User: The target is a ricin B lectin domain-containing protein.

Target sequence: MAPIPNGVYAITKRGEQLITLMEPKDLALLLPPTGNPGEQEWEVEGRSDGTIVIRNLRHGTFLTYDNDPNVNEMIMGSTEPRPWALYQAAEPQTFHIVVPGGPIDGYELALDMSLLRIFPPRLALRPLEVADQRQAWRFESHE

Starting minibinder: MRRYRSPHFFMVFMRRSEDGSGDRFDLRLYYRNDDGSYEYEYYELDEEELRELMEEVTRDNPFLLRWYEQMREFFRQFQ

Reply: All structures and binding outcomes here are computed predictions, not measurements.

User: What does R16Y do in the binder's first strand?

Reply: R16 sits near the target's R117, another positive charge. Predicted affinity is essentially unchanged with tyrosine, which only grazes R117, so the like charges probably cost little. The starting design remains the template, the best design so far, on which each mutant is built.

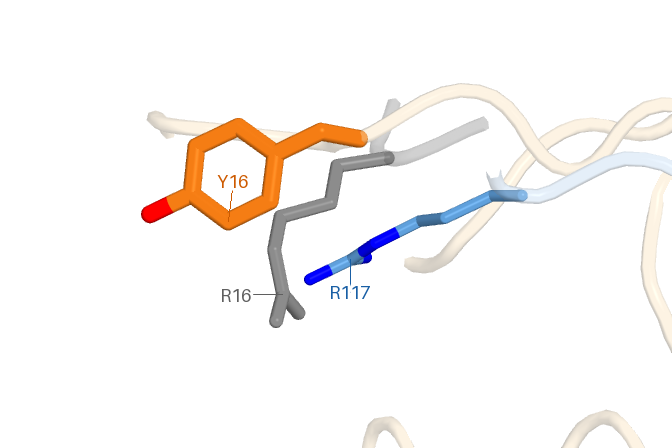
R16Y, with the old side chain in gray, the new one in orange and the target's R117 in blue. Each close-up shows one of several predicted models, with close polar atoms joined by dashes; the text follows the consensus of the predictions, so the two can differ.

User: What about F9W, on the same strand?

Reply: F9 rests against the target's M22 and L31. The substitution is predicted to be tolerated. W9 lies on target P120 instead, and binder M11 reaches target I118, while contacts elsewhere with target M22 and N36 disappear. The gains and losses may cancel.

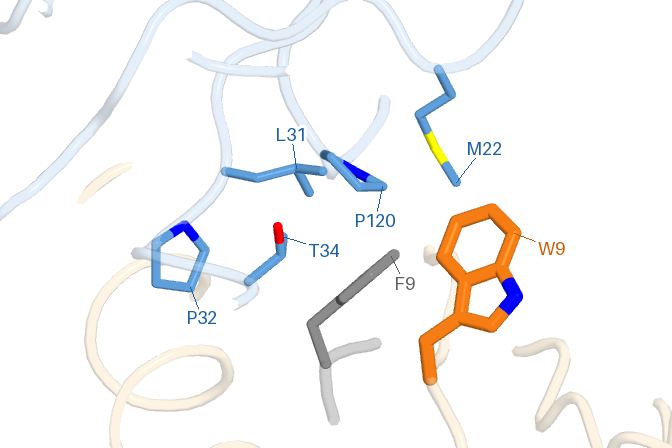
F9W with target residues M22, L31, P32, T34 and P120.

User: And W67Y, in the second helix?

Reply: W67 covers a nonpolar target patch formed by L31, P32, F119 and P120. The mutant is predicted to bind about as tightly as the template. Y67 keeps all but P120, and binder R32 adds a hydrogen bond to the backbone of target G35. Tryptophan's full bulk seems unnecessary here.

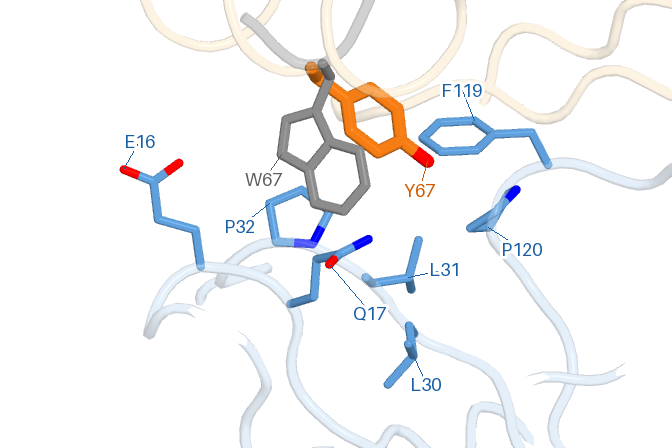
W67Y with nearby target residues, including L31, P32, F119 and P120.

User: How does F75E fare?

Reply: F75, further along that helix, touches the target's R117 and F119. Predicted binding holds steady, although E75 makes no lasting contact with the target. A loose attraction between glutamate and R117 might offset the lost packing, but the contacts do not show this.

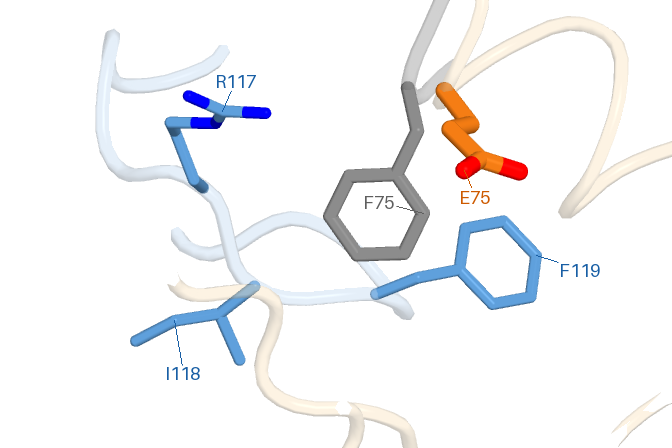
F75E beside the target's R117, I118 and F119.

User: What happens with M71Y?

Reply: M71, also in the second helix, leans on target F119. Tyrosine is predicted to be neutral. It still meets F119, and hydrogen bonds appear from binder R32 to target N36 and from binder Q70 to target Q17. The ring apparently does methionine's job without improving on it.

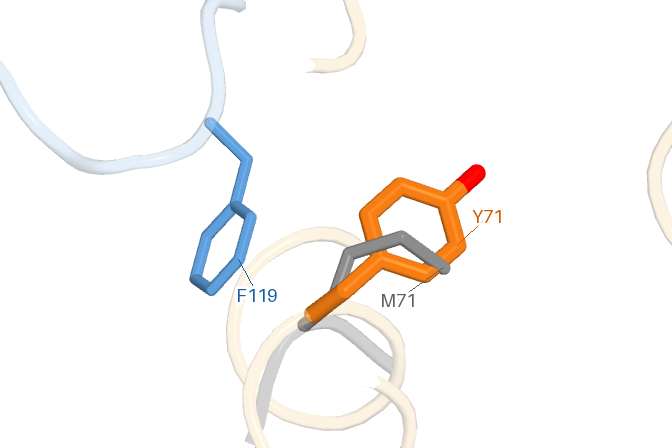
M71Y next to the target's F119.

User: What if R16E reverses the charge at position 16?

Reply: The original arginine lies close to target R117, and replacing it leaves predicted affinity about where it was. E16 forms no stable contact with the target, so the salt bridge one might expect is absent. As with tyrosine, removing the like charge seems to matter little.

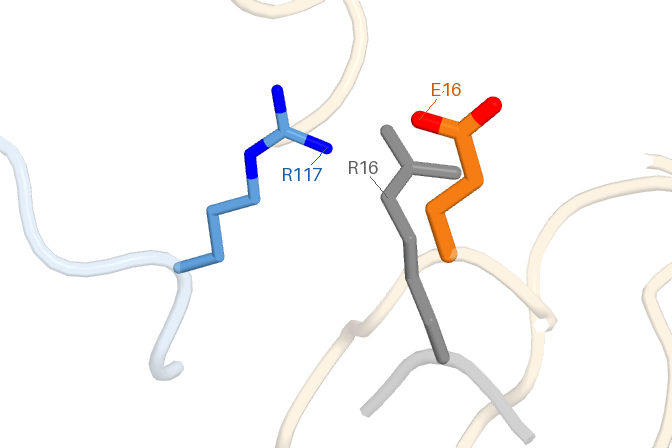
R16E and the target's R117.

User: What does F74L do?

Reply: From the second helix, F74 nestles against the target's I118, F119 and P121. This mutant is predicted to bind more weakly and is set aside. L74 only brushes those residues and target M113. Leucine is still hydrophobic, but probably lacks the reach and broad face needed to fill this spot.

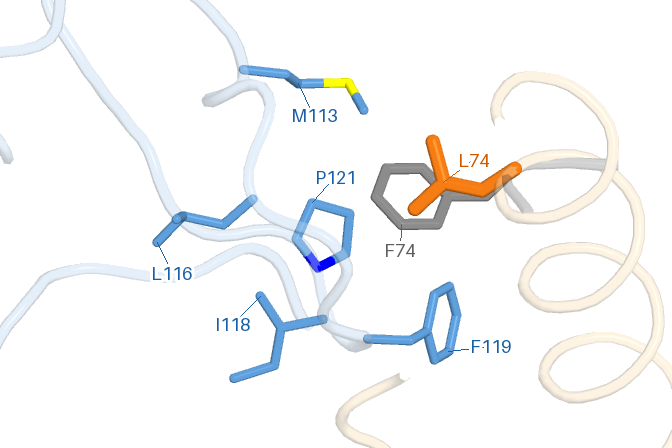
F74L among target residues M113, L116, I118, F119 and P121.

User: And F10W, in the first strand?

Reply: F10 has only glancing contact with the target's F119 and P120. Tryptophan is predicted to make no real difference. It stays just as peripheral, which may be why the larger ring adds nothing. Elsewhere, binder F63 gains contact with target P33, while binder Q70 loses target F119.

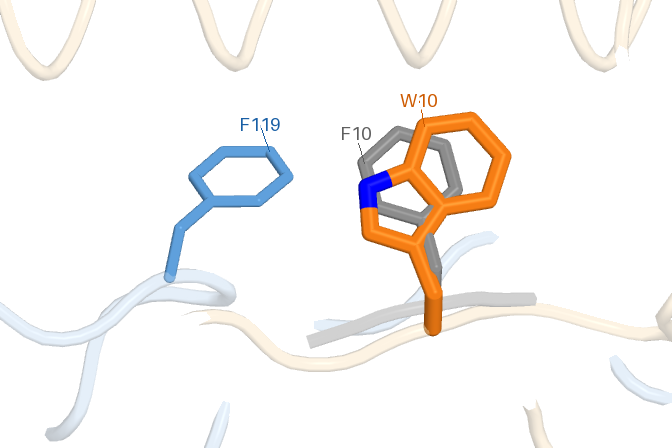
F10W shown with the target's F119.

User: How about F75H?

Reply: The template's F75 lies against target R117 and F119. With histidine, predicted affinity falls. H75 hardly reaches either residue, although binder F74 picks up R117. Lost packing cannot be the whole explanation, since F75E loses it too. Perhaps histidine gives up the packing without offering a compensating negative charge.

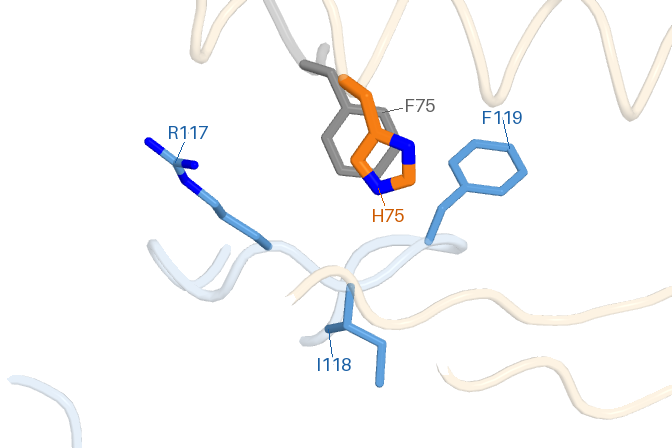
F75H with target residues R117, I118 and F119.

User: What comes of R32A, in the second strand?

Reply: R32 hydrogen-bonds to the backbone of target T34 and rests on target N36. Trimming it to alanine is predicted to be tolerated. A32 loses the hydrogen bond and scarcely meets N36, suggesting that arginine's hold on this loop contributes little.

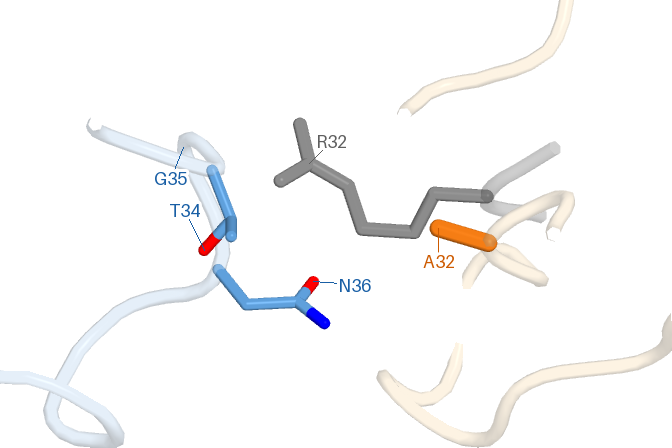
R32A beside the target's T34, G35 and N36.

User: And F78W?

Reply: F78, near the end of the second helix, contacts target R117. Predicted binding is much the same with tryptophan. W78 spreads across the target's L115, L116 and R117, so covering more of this loop does not seem to be enough for a gain.

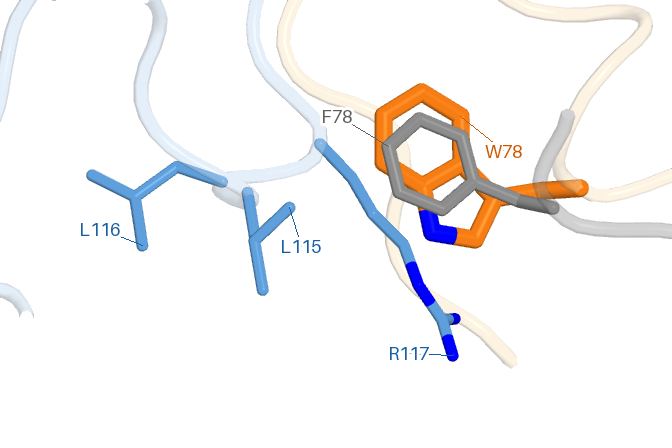
F78W with the target's L115, L116 and R117.

User: What is the effect of R66Y?

Reply: R66, in the second helix, forms a salt bridge with target E16. The substitution is predicted neither to boost nor to diminish binding. Y66 settles against target G15 and hydrogen-bonds to its backbone, plausibly trading one modest interaction for another.

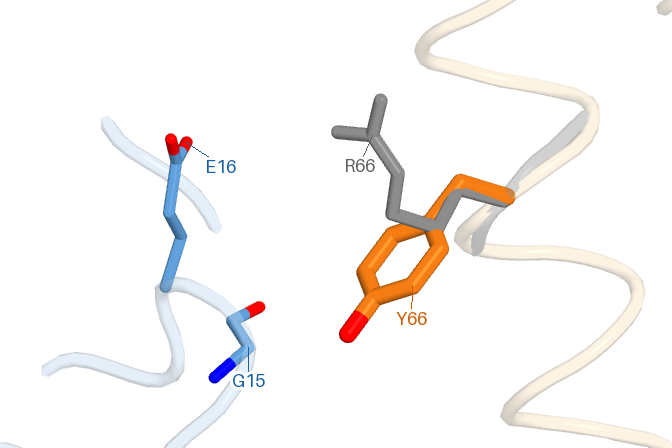
R66Y near the target's G15 and E16.

User: What about R72K, in the same helix?

Reply: R72 has no persistent contact with the target. The mutant is predicted to bind more tightly, and it becomes the template. K72 has no persistent contact either, so the contacts do not explain the gain. An indirect effect on the helix is possible.

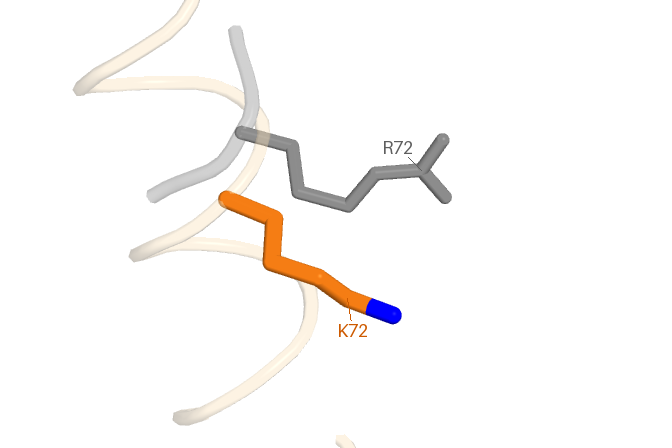
R72K, with no target residue close enough to be drawn.

User: With K72 in place, what does F13Y do?

Reply: F13, in the first strand, sits against the target's R117 and I118. Predicted affinity stays level, and the template keeps phenylalanine. Y13 touches the same pair, so its hydroxyl appears to add little. Binder R32 also gains packing and a backbone hydrogen bond at target G35.

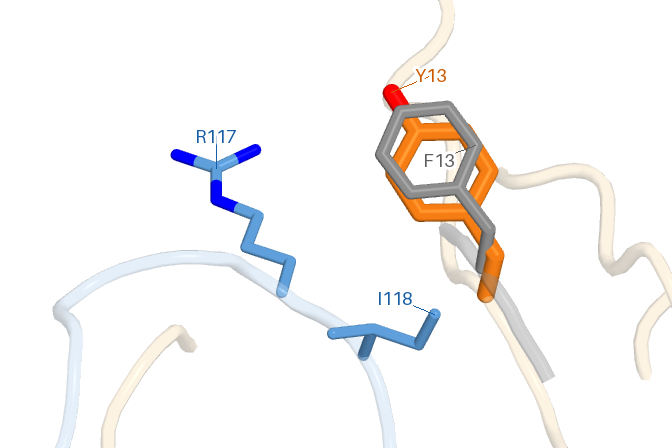
F13Y alongside target residues R117 and I118.

User: And F13I?

Reply: This replaces the same ring, which contacts target R117 and I118. Isoleucine is predicted to be advantageous, making R72K+F13I the template. I13 touches only I118. Side chains that branch at the beta carbon favor strands, so isoleucine may steady the segment where binder V12 and M14 pair with the target's backbone, a benefit tyrosine would offer less of.

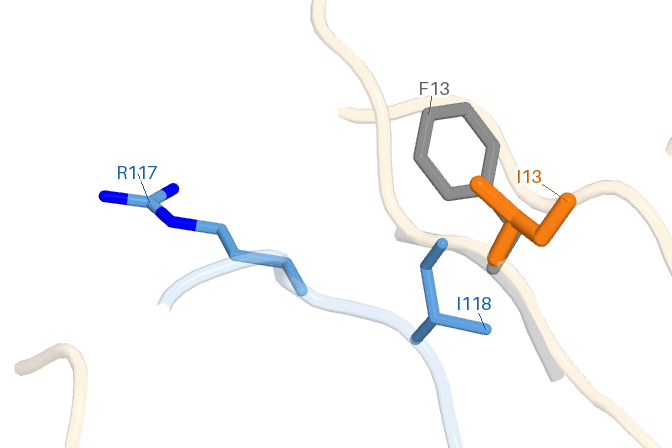
F13I alongside target residues R117 and I118.

User: How does Y38W fare, in the third strand?

Reply: Y38 lies against the target's M22 and E39 and hydrogen-bonds to E39. Tryptophan is predicted to diminish binding, so tyrosine stays. W38 loses these partners and merely skims target T34 and N36. Binder R32 loses target N36, and binder D35 loses a backbone hydrogen bond to target R58, while binder F10 and F74 gain target F119 and M113, respectively. The bulkier ring, lacking the hydroxyl, may shift how the binder sits.

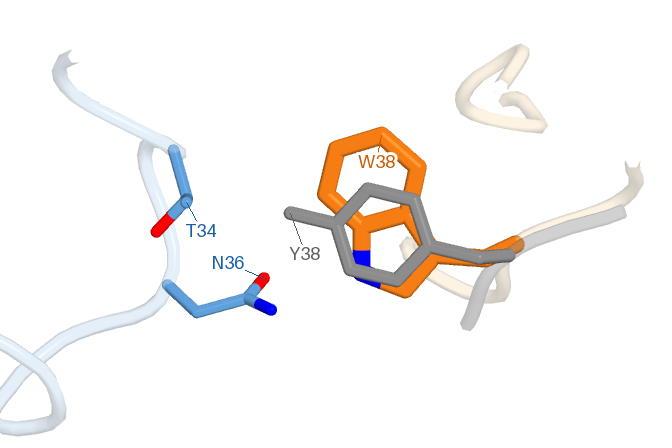
Y38W with target T34 and N36, the old binder overlaid on the new pose.

User: What happens with M71W?

Reply: M71 rests on target F119. Predicted affinity falls sharply, and the substitution is not kept. W71 still touches F119, and binder F10 now does too, so the contacts alone do not account for the drop. Since tyrosine is tolerated in the starting design, the likelier problem is tryptophan's size or shape, not its aromatic character.

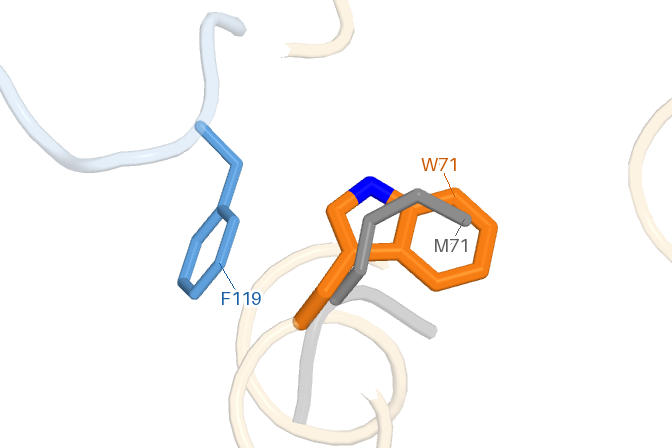
M71W next to the target's F119.

User: What does W67M do?

Reply: W67 spans the target's L31, P32, F119 and P120. Methionine is predicted to boost binding and joins the template. M67 retains L31, P32 and F119, while binder F9, F10 and M11 gain target P120, F119 and I118, respectively. Binder Y30 lets go of target M22, and binder R32 of target T34 and N36. Tyrosine keeps the same partners as methionine without a gain, though in the starting design, so methionine's flexibility may be what lets the first strand settle closer.

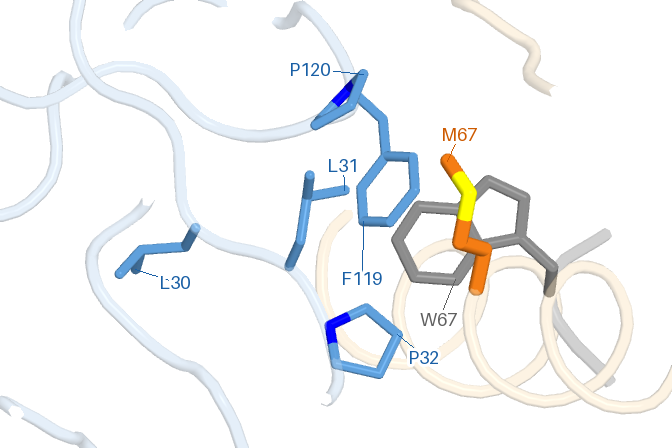
W67M with target residues L30, L31, P32, F119 and P120.

User: Which design is best overall?

Reply: It is R72K+F13I+W67M, which is predicted to bind far more tightly than the starting design and has a confidently modelled interface.

Final sequence: MRRYRSPHFFMVIMRRSEDGSGDRFDLRLYYRNDDGSYEYEYYELDEEELRELMEEVTRDNPFLLRMYEQMKEFFRQFQ

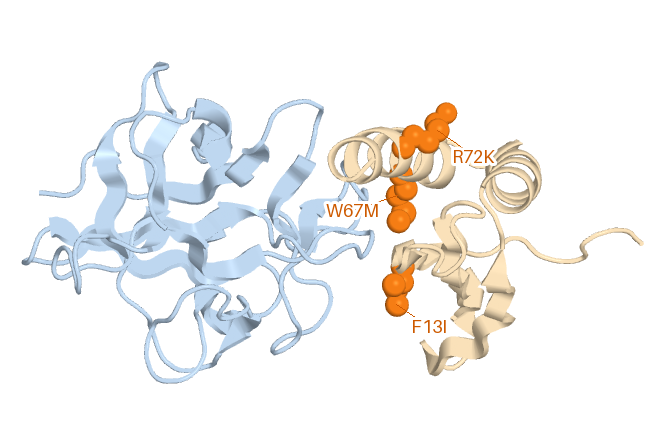
The final complex, with the target in pale blue, the binder in pale orange and the substituted side chains as orange spheres.

User: What does this target want from a binder?

Reply: The predictions favor a strand and a helix that together grip the target's loop from R117 to P121. In the strand, binder V12 and M14 make backbone hydrogen bonds with target F119 and R117. Nonpolar side chains at binder positions 9, 10, 11 and 13 cover the target's M22, L31, I118, F119 and P120, with isoleucine preferred over either ring tried at 13.

In the helix, binder M67, M71, F74 and F75 gather around target F119. The predictions favor flexible methionine at 67, methionine or tyrosine at 71, and phenylalanine at 74. Position 75 accepts phenylalanine or glutamate. Lysine is preferred over arginine at 72, for no evident reason.

The substitutions predicted to be damaging are F74L, F75H, Y38W and especially M71W. None of the larger rings tried raises predicted affinity, and the arginines at binder positions 16, 32 and 66 each appear replaceable. Overall, the predictions favor backbone pairing and well-fitted nonpolar side chains around target I118 and F119 over added bulk.